Side-chain edits in a minibinder against Spiroplasma acyl carrier protein

The starting design is a 76-residue helical minibinder that rests its second and third helices against acyl carrier protein from Spiroplasma. The structures here are computed, and every verdict on binding likewise comes from calculation rather than experiment.

Target sequence: MDVLTEIRKVLKERGVSKQVDLNTEFKALGLDSLDLMDLVIEAEKKFGIKISDDKLMDIKTVADLVKIIEEVKK

Starting binder sequence: SEVTDEEVKAYLKEYLGDRAERWFEALKVGVEAEEEEVEETEAARRGRAALRMFKKRYGDAYETVKAMILKLPAQQ

Co-folded model of the target and the binder:
Amino acid sequence: MDVLTEIRKVLKERGVSKQVDLNTEFKALGLDSLDLMDLVIEAEKKFGIKISDDKLMDIKTVADLVKIIEEVKK
Amino acid sequence: SEVTDEEVKAYLKEYLGDRAERWFEALKVGVEAEEEEVEETEAARRGRAALRMFKKRYGDAYETVKAMILKLPAQQ
Repeated sequence: MDVLTEIRKVLKERGVSKQVDLNTEFKALGLDSLDLMDLVIEAEKKFGIKISDDKLMDIKTVADLVKIIEEVKK
Repeated sequence: SEVTDEEVKAYLKEYLGDRAERWFEALKVGVEAEEEEVEETEAARRGRAALRMFKKRYGDAYETVKAMILKLPAQQ
């Protein structure tokens, strides 16, 4: 399961129509902290993982989220 | 005195603008989850996270908003 591909699907389901890359900032997509939390919850469900709340504070880009998901999956 | 949902949303609008209603719903759930120490559902997780994020960014307003939410009739 490719993490970036799944994140793109979740973002599209939430109404983000722009093309999303690793260096894309969530803020540039119009997503605030609450939107990010919703995205993280969906990712936790898709990957069967739990992401600690303190890690959420540091997420700014798609790459940040991808790295955390891949780290936790280990 | 009486606190209403609309009074809380009006206060939140000073900090969150058009996002106040979405945040109000999340913050309300978060306050309820903290007060009742309920099992962490997805909604409770989201609500608690919203509280933490709001507190970190708007610490001065956090205590006021929490106190207002606790006074809402629907908190019973």

The site is a hydrophobic strip bordered by acidic residues. From binder helix 2, R19, R22, W23 and A26 gather around the target stretch from D32 to D35. On binder helix 3, A49, M53 and K56 lie across target S33, M37, L56 and M57. Binder R45, R46 and R52 pair with surrounding carboxylates, while binder E42 pairs with target K45. Each candidate is compared with the baseline, meaning the best design so far, and an edit carries forward only if it improves on that baseline.

1. R45I underperforms the starting design in silico. Binder R45 lies against target M37, forms salt bridges with E44 and D53, and hydrogen-bonds to the backbone of I51. With isoleucine, the binder cannot be placed reliably on the target. A short hydrocarbon can make none of those polar links, which is the likely cause, and R45 stays.

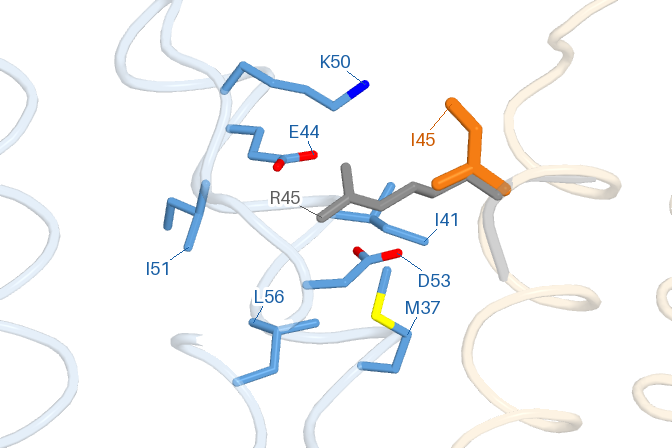
R45I laid onto the earlier design's pose, with the old side chain gray, the new one orange, and target residues including M37, E44, I51 and D53 blue. Here and below, any dashes link polar atoms that lie close in one sampled model; the text counts only contacts that most of the models share.

2. W23R is computed to be strongly unfavorable. The binder's tryptophan hydrogen-bonds to target D32 and spreads over D32, S33 and L34, whereas the arginine candidate has no dependable binding pose. A positive charge looks reasonable beside an aspartate, but it apparently cannot stand in for the broad, rigid ring.

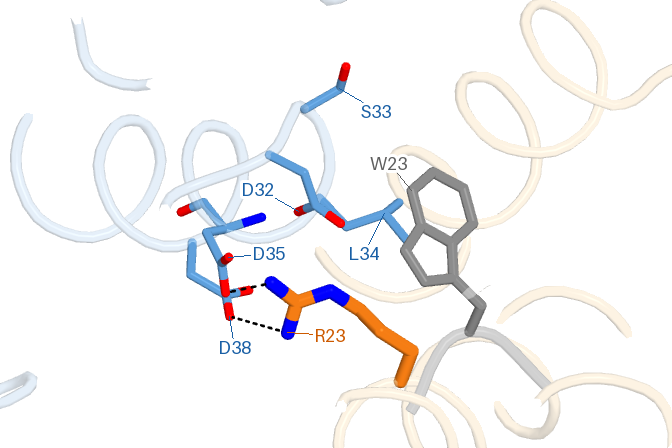
W23R beside target D32, S33, L34, D35 and D38.

3. A49V is expected to help, and it enters the baseline. Alanine touches only target M37, while valine reaches D53 too, probably filling spare room with its extra methyl groups. Nearby, binder K56 gains a hydrogen bond to the target's M57 backbone and a salt bridge with D58, and binder R52 loses its bridge to target D53. Some of the benefit may come from this rearrangement.

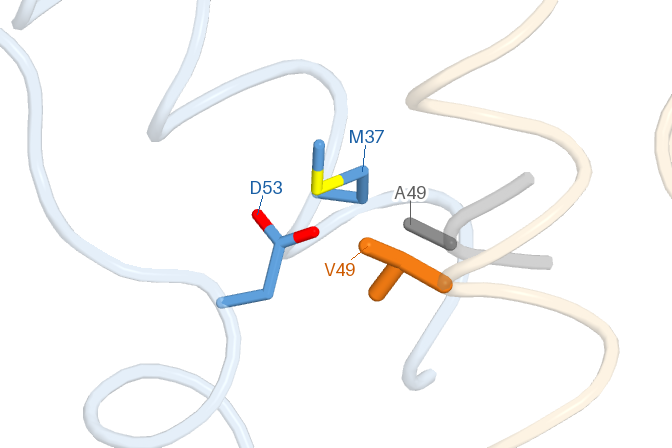
A49V with target M37 and D53.

4. K56I comes out about level with the baseline, so lysine stays. Isoleucine only grazes target M57, giving up the lysine's closer packing there, its backbone hydrogen bond and its salt bridge with target D58. Those links seem to add little overall, perhaps because water competes well for polar groups at the edge of an interface.

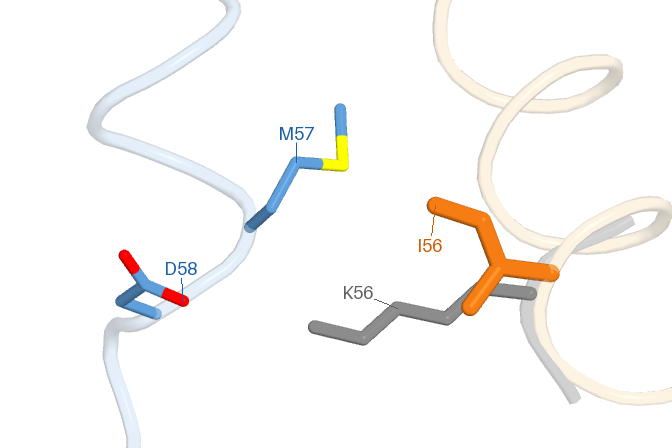
K56I next to target M57 and D58.

5. W23M is expected to hurt. Methionine loses the hydrogen bond to target D32 and makes only glancing contact with D32, S33 and L34. Binder R46 picks up a contact with target M37, but that evidently does not make up for replacing the indole with a thin, flexible chain.

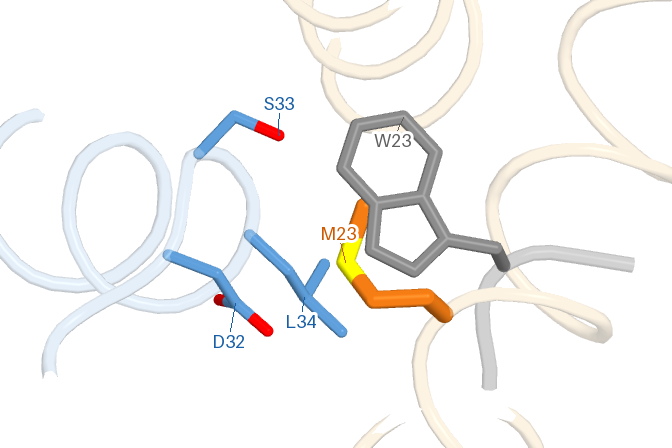
W23M facing target D32, S33 and L34.

6. With A50P, the candidate underperforms in silico. Proline sits more snugly against target L34 than alanine does, and binder R48 gains a salt bridge with target D53. However, binder R46 stops packing against target L34 and D38. Proline lacks the amide hydrogen that a helix needs, so it may distort the turn that carries R46.

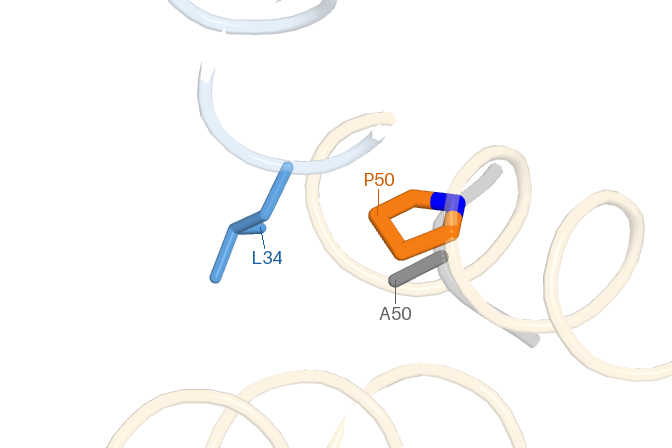
A50P alongside target L34.

7. P73R outperforms the baseline in silico and is carried forward with A49V. Neither residue makes lasting contact with the target, so the contacts do not explain the gain. Removing a proline may steady the end of binder helix 3, or the added positive charge may suit an acidic target from a distance.

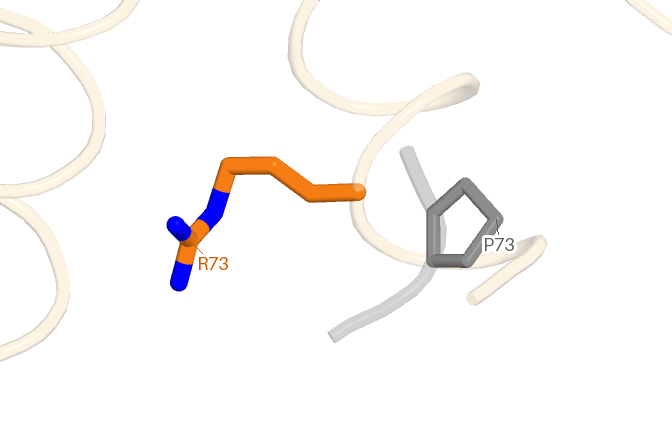
P73R on the binder, with no target residue close enough to draw.

8. D5E is computed to be roughly neutral and is not kept. This position on binder helix 1 holds no steady contact with the target in either form, and the charge is unchanged. A salt bridge between binder R19 and target D35 disappears without evident cost.

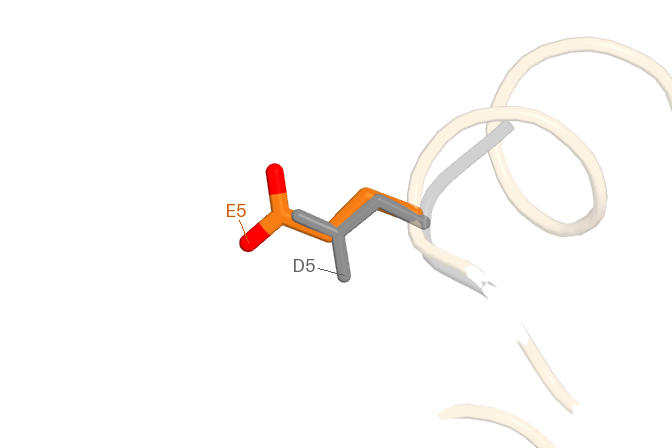
D5E on the binder, with no target residue near enough to show.

9. The R46I edit is computed to be unfavorable. Binder R46 leans on target L34 and D38 and pairs with the D38 carboxylate. Isoleucine contacts target M37 and I41 instead, and binder R22 loses its salt bridge with target D32. The new hydrophobic contacts appear to be worth less than the arginine's combination of reach and charge.

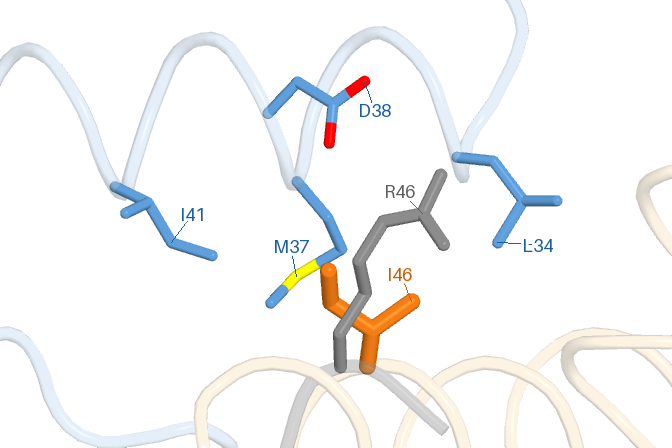
R46I among target L34, M37, D38 and I41.

10. M53F is computed to be favorable, joining A49V and P73R in the baseline. The binder's phenylalanine meets the same target residues as methionine: S33, L56 and M57. Since the partners are unchanged, the gain plausibly comes from fit, with a flat ring filling this largely nonpolar patch better and giving up less flexibility on binding.

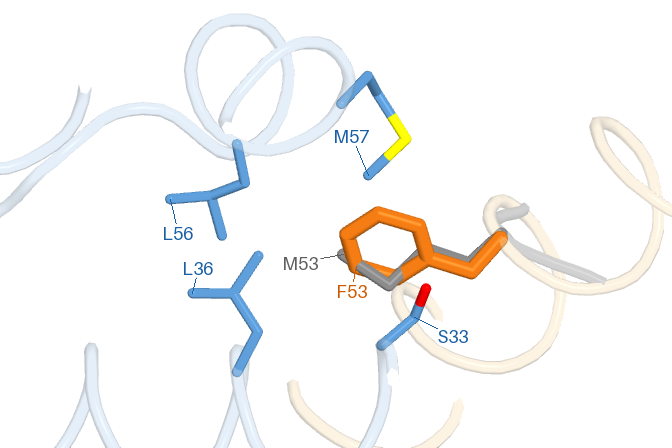
M53F with target S33, L36, L56 and M57.

11. R22M makes little difference in silico, and the baseline keeps arginine. Methionine preserves the contact with target L34 but drops the salt bridges to D32, D35 and D38, while binder R19 stops packing against target D32. Those bridges may barely repay the cost of stripping water from the charges, so a well-connected residue can still be replaceable.

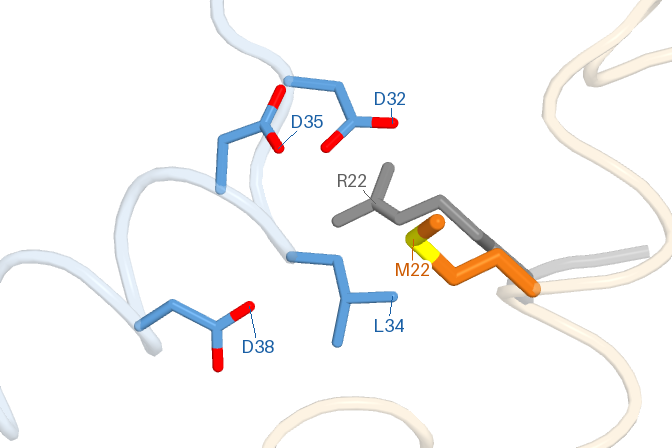
R22M near target D32, L34, D35 and D38.

12. R52Y underperforms the baseline in silico. In the current baseline, binder R52 pairs with target D54 and rests on M57, and tyrosine retains only the M57 contact. Binder K56 also loses its polar links to target M57 and D58, though binder R48 gains a bridge to target D53. Because candidate 4 sheds those K56 links harmlessly, the lost D54 pairing or the ring's bulk is the likelier cause.

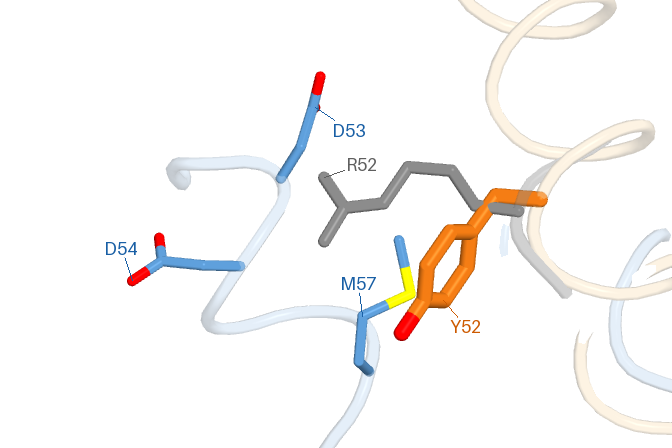
R52Y beside target D53, D54 and M57.

13. F53Y is expected to hurt. Tyrosine keeps the ring's contacts with target S33 and M57, but exchanges packing against L56 for a hydrogen bond to that residue's backbone. Accommodating a hydroxyl here probably costs more in dehydration and fit than the new bond returns.

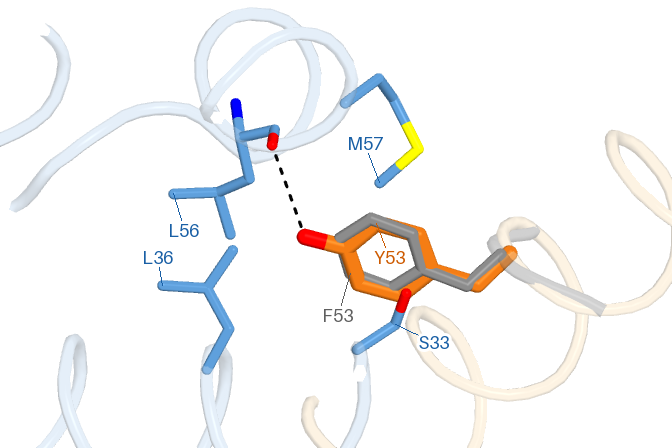
F53Y amid target S33, L36, L56 and M57.

14. V49E underperforms by a wide margin in silico. The binder's valine sits against target M37 and D53, and with glutamate no trustworthy arrangement of the complex emerges. The likely problem is a longer, negatively charged side chain pushed between a methionine and another carboxylate.

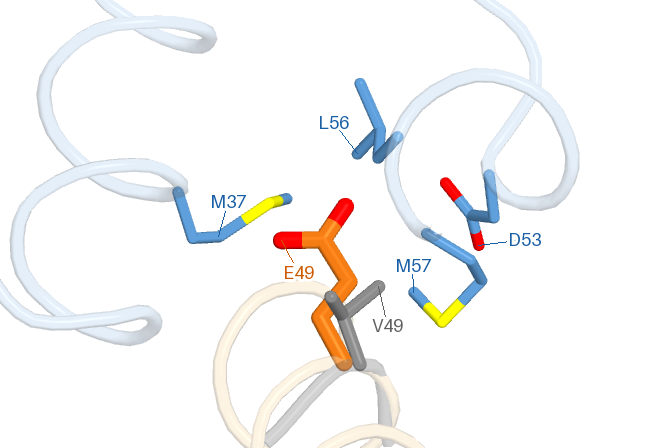
V49E laid onto the earlier design's pose, with target M37, D53, L56 and M57.

15. R46K is computed to be unfavorable. Lysine keeps the salt bridge with target D38 and the contact with L34, but it now packs against M37 instead of D38. Taken with R46I, this suggests that charge alone is insufficient and that arginine's flat guanidinium group fits D38 particularly well.

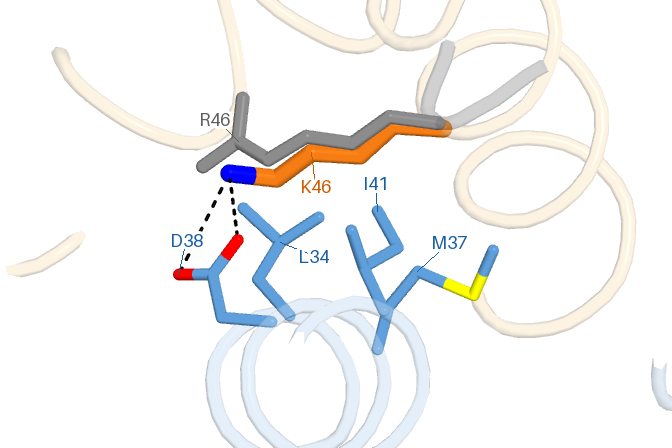
R46K with target L34, M37, D38 and I41.

16. R45K is expected to hurt badly. The binder's lysine still touches target M37, pairs with E44 and hydrogen-bonds to the I51 backbone. It loses the salt bridge with target D53 and the contact with like-charged K50. Binder R48 takes up a bridge to target D53 and binder E42 gains packing against target K45, yet neither rescues the candidate. Arginine's forked end probably matters because it can hold both acids at once.

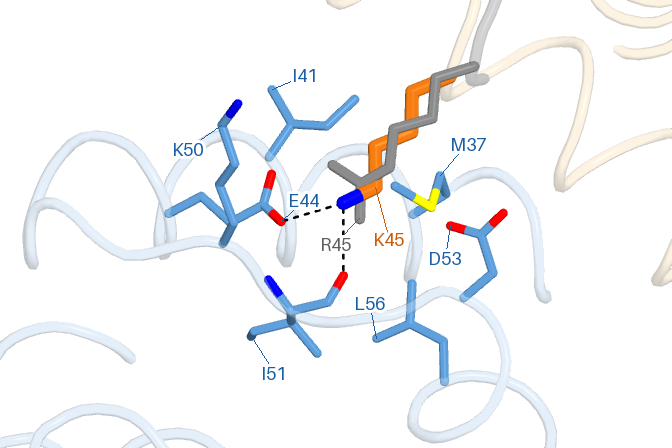
R45K with target residues including M37, E44, K50, I51 and D53.

17. W23H is computed to be highly unfavorable. Histidine preserves the hydrogen bond to target D32 and the contact with L34, but no longer packs against D32 and S33. Together with the arginine and methionine candidates, this points to the large indole surface as the important feature, since keeping the hydrogen bond is not enough.

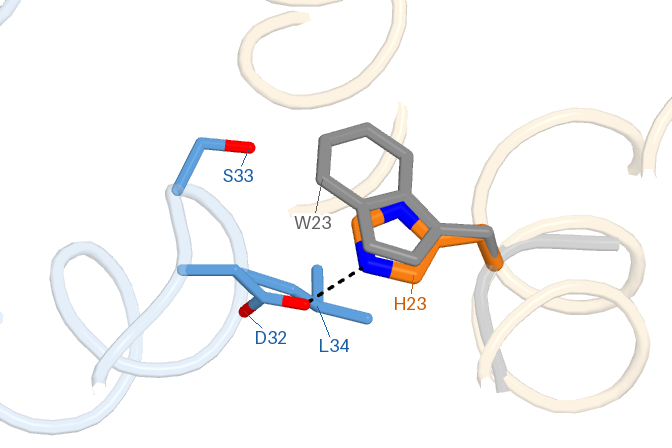
W23H next to target D32, S33 and L34.

The best design in the series is candidate 10, which combines A49V, M53F and P73R. It far outperforms the starting design in silico, and its interface is predicted with confidence.

Final binder sequence: SEVTDEEVKAYLKEYLGDRAERWFEALKVGVEAEEEEVEETEAARRGRVALRFFKKRYGDAYETVKAMILKLRAQQ

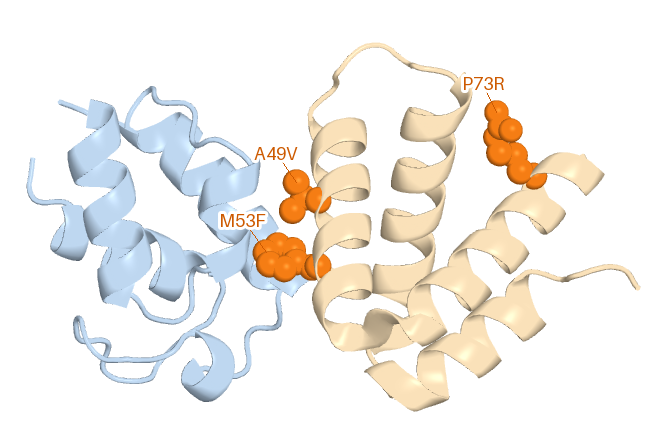
The whole final complex, with the target pale blue, the binder pale orange, and the side chains changed by A49V, M53F and P73R as orange spheres.

For this target, the predictions favor close nonpolar packing flanked by well-placed arginines. Binder position 23 wants tryptophan over target D32, S33 and L34. Position 49 does best with a compact hydrophobe, valine, against target M37, and position 53 with phenylalanine against target L56 and M57. Among the charged binder residues, R45 is favored for spanning target E44 and D53, R46 for pairing with target D38, and R52 probably for reaching target D54. Binder positions 22 and 56 each tolerate a hydrophobic replacement despite their salt bridges, and away from the interface arginine is preferred to proline at 73.

The same predictions argue against substituting lysine or isoleucine for binder R45 or R46, giving up the indole at 23, or putting tyrosine at 52. In the middle of the contact surface, they favor keeping an acid out of position 49, a proline out of 50 and a hydroxyl off the ring at 53.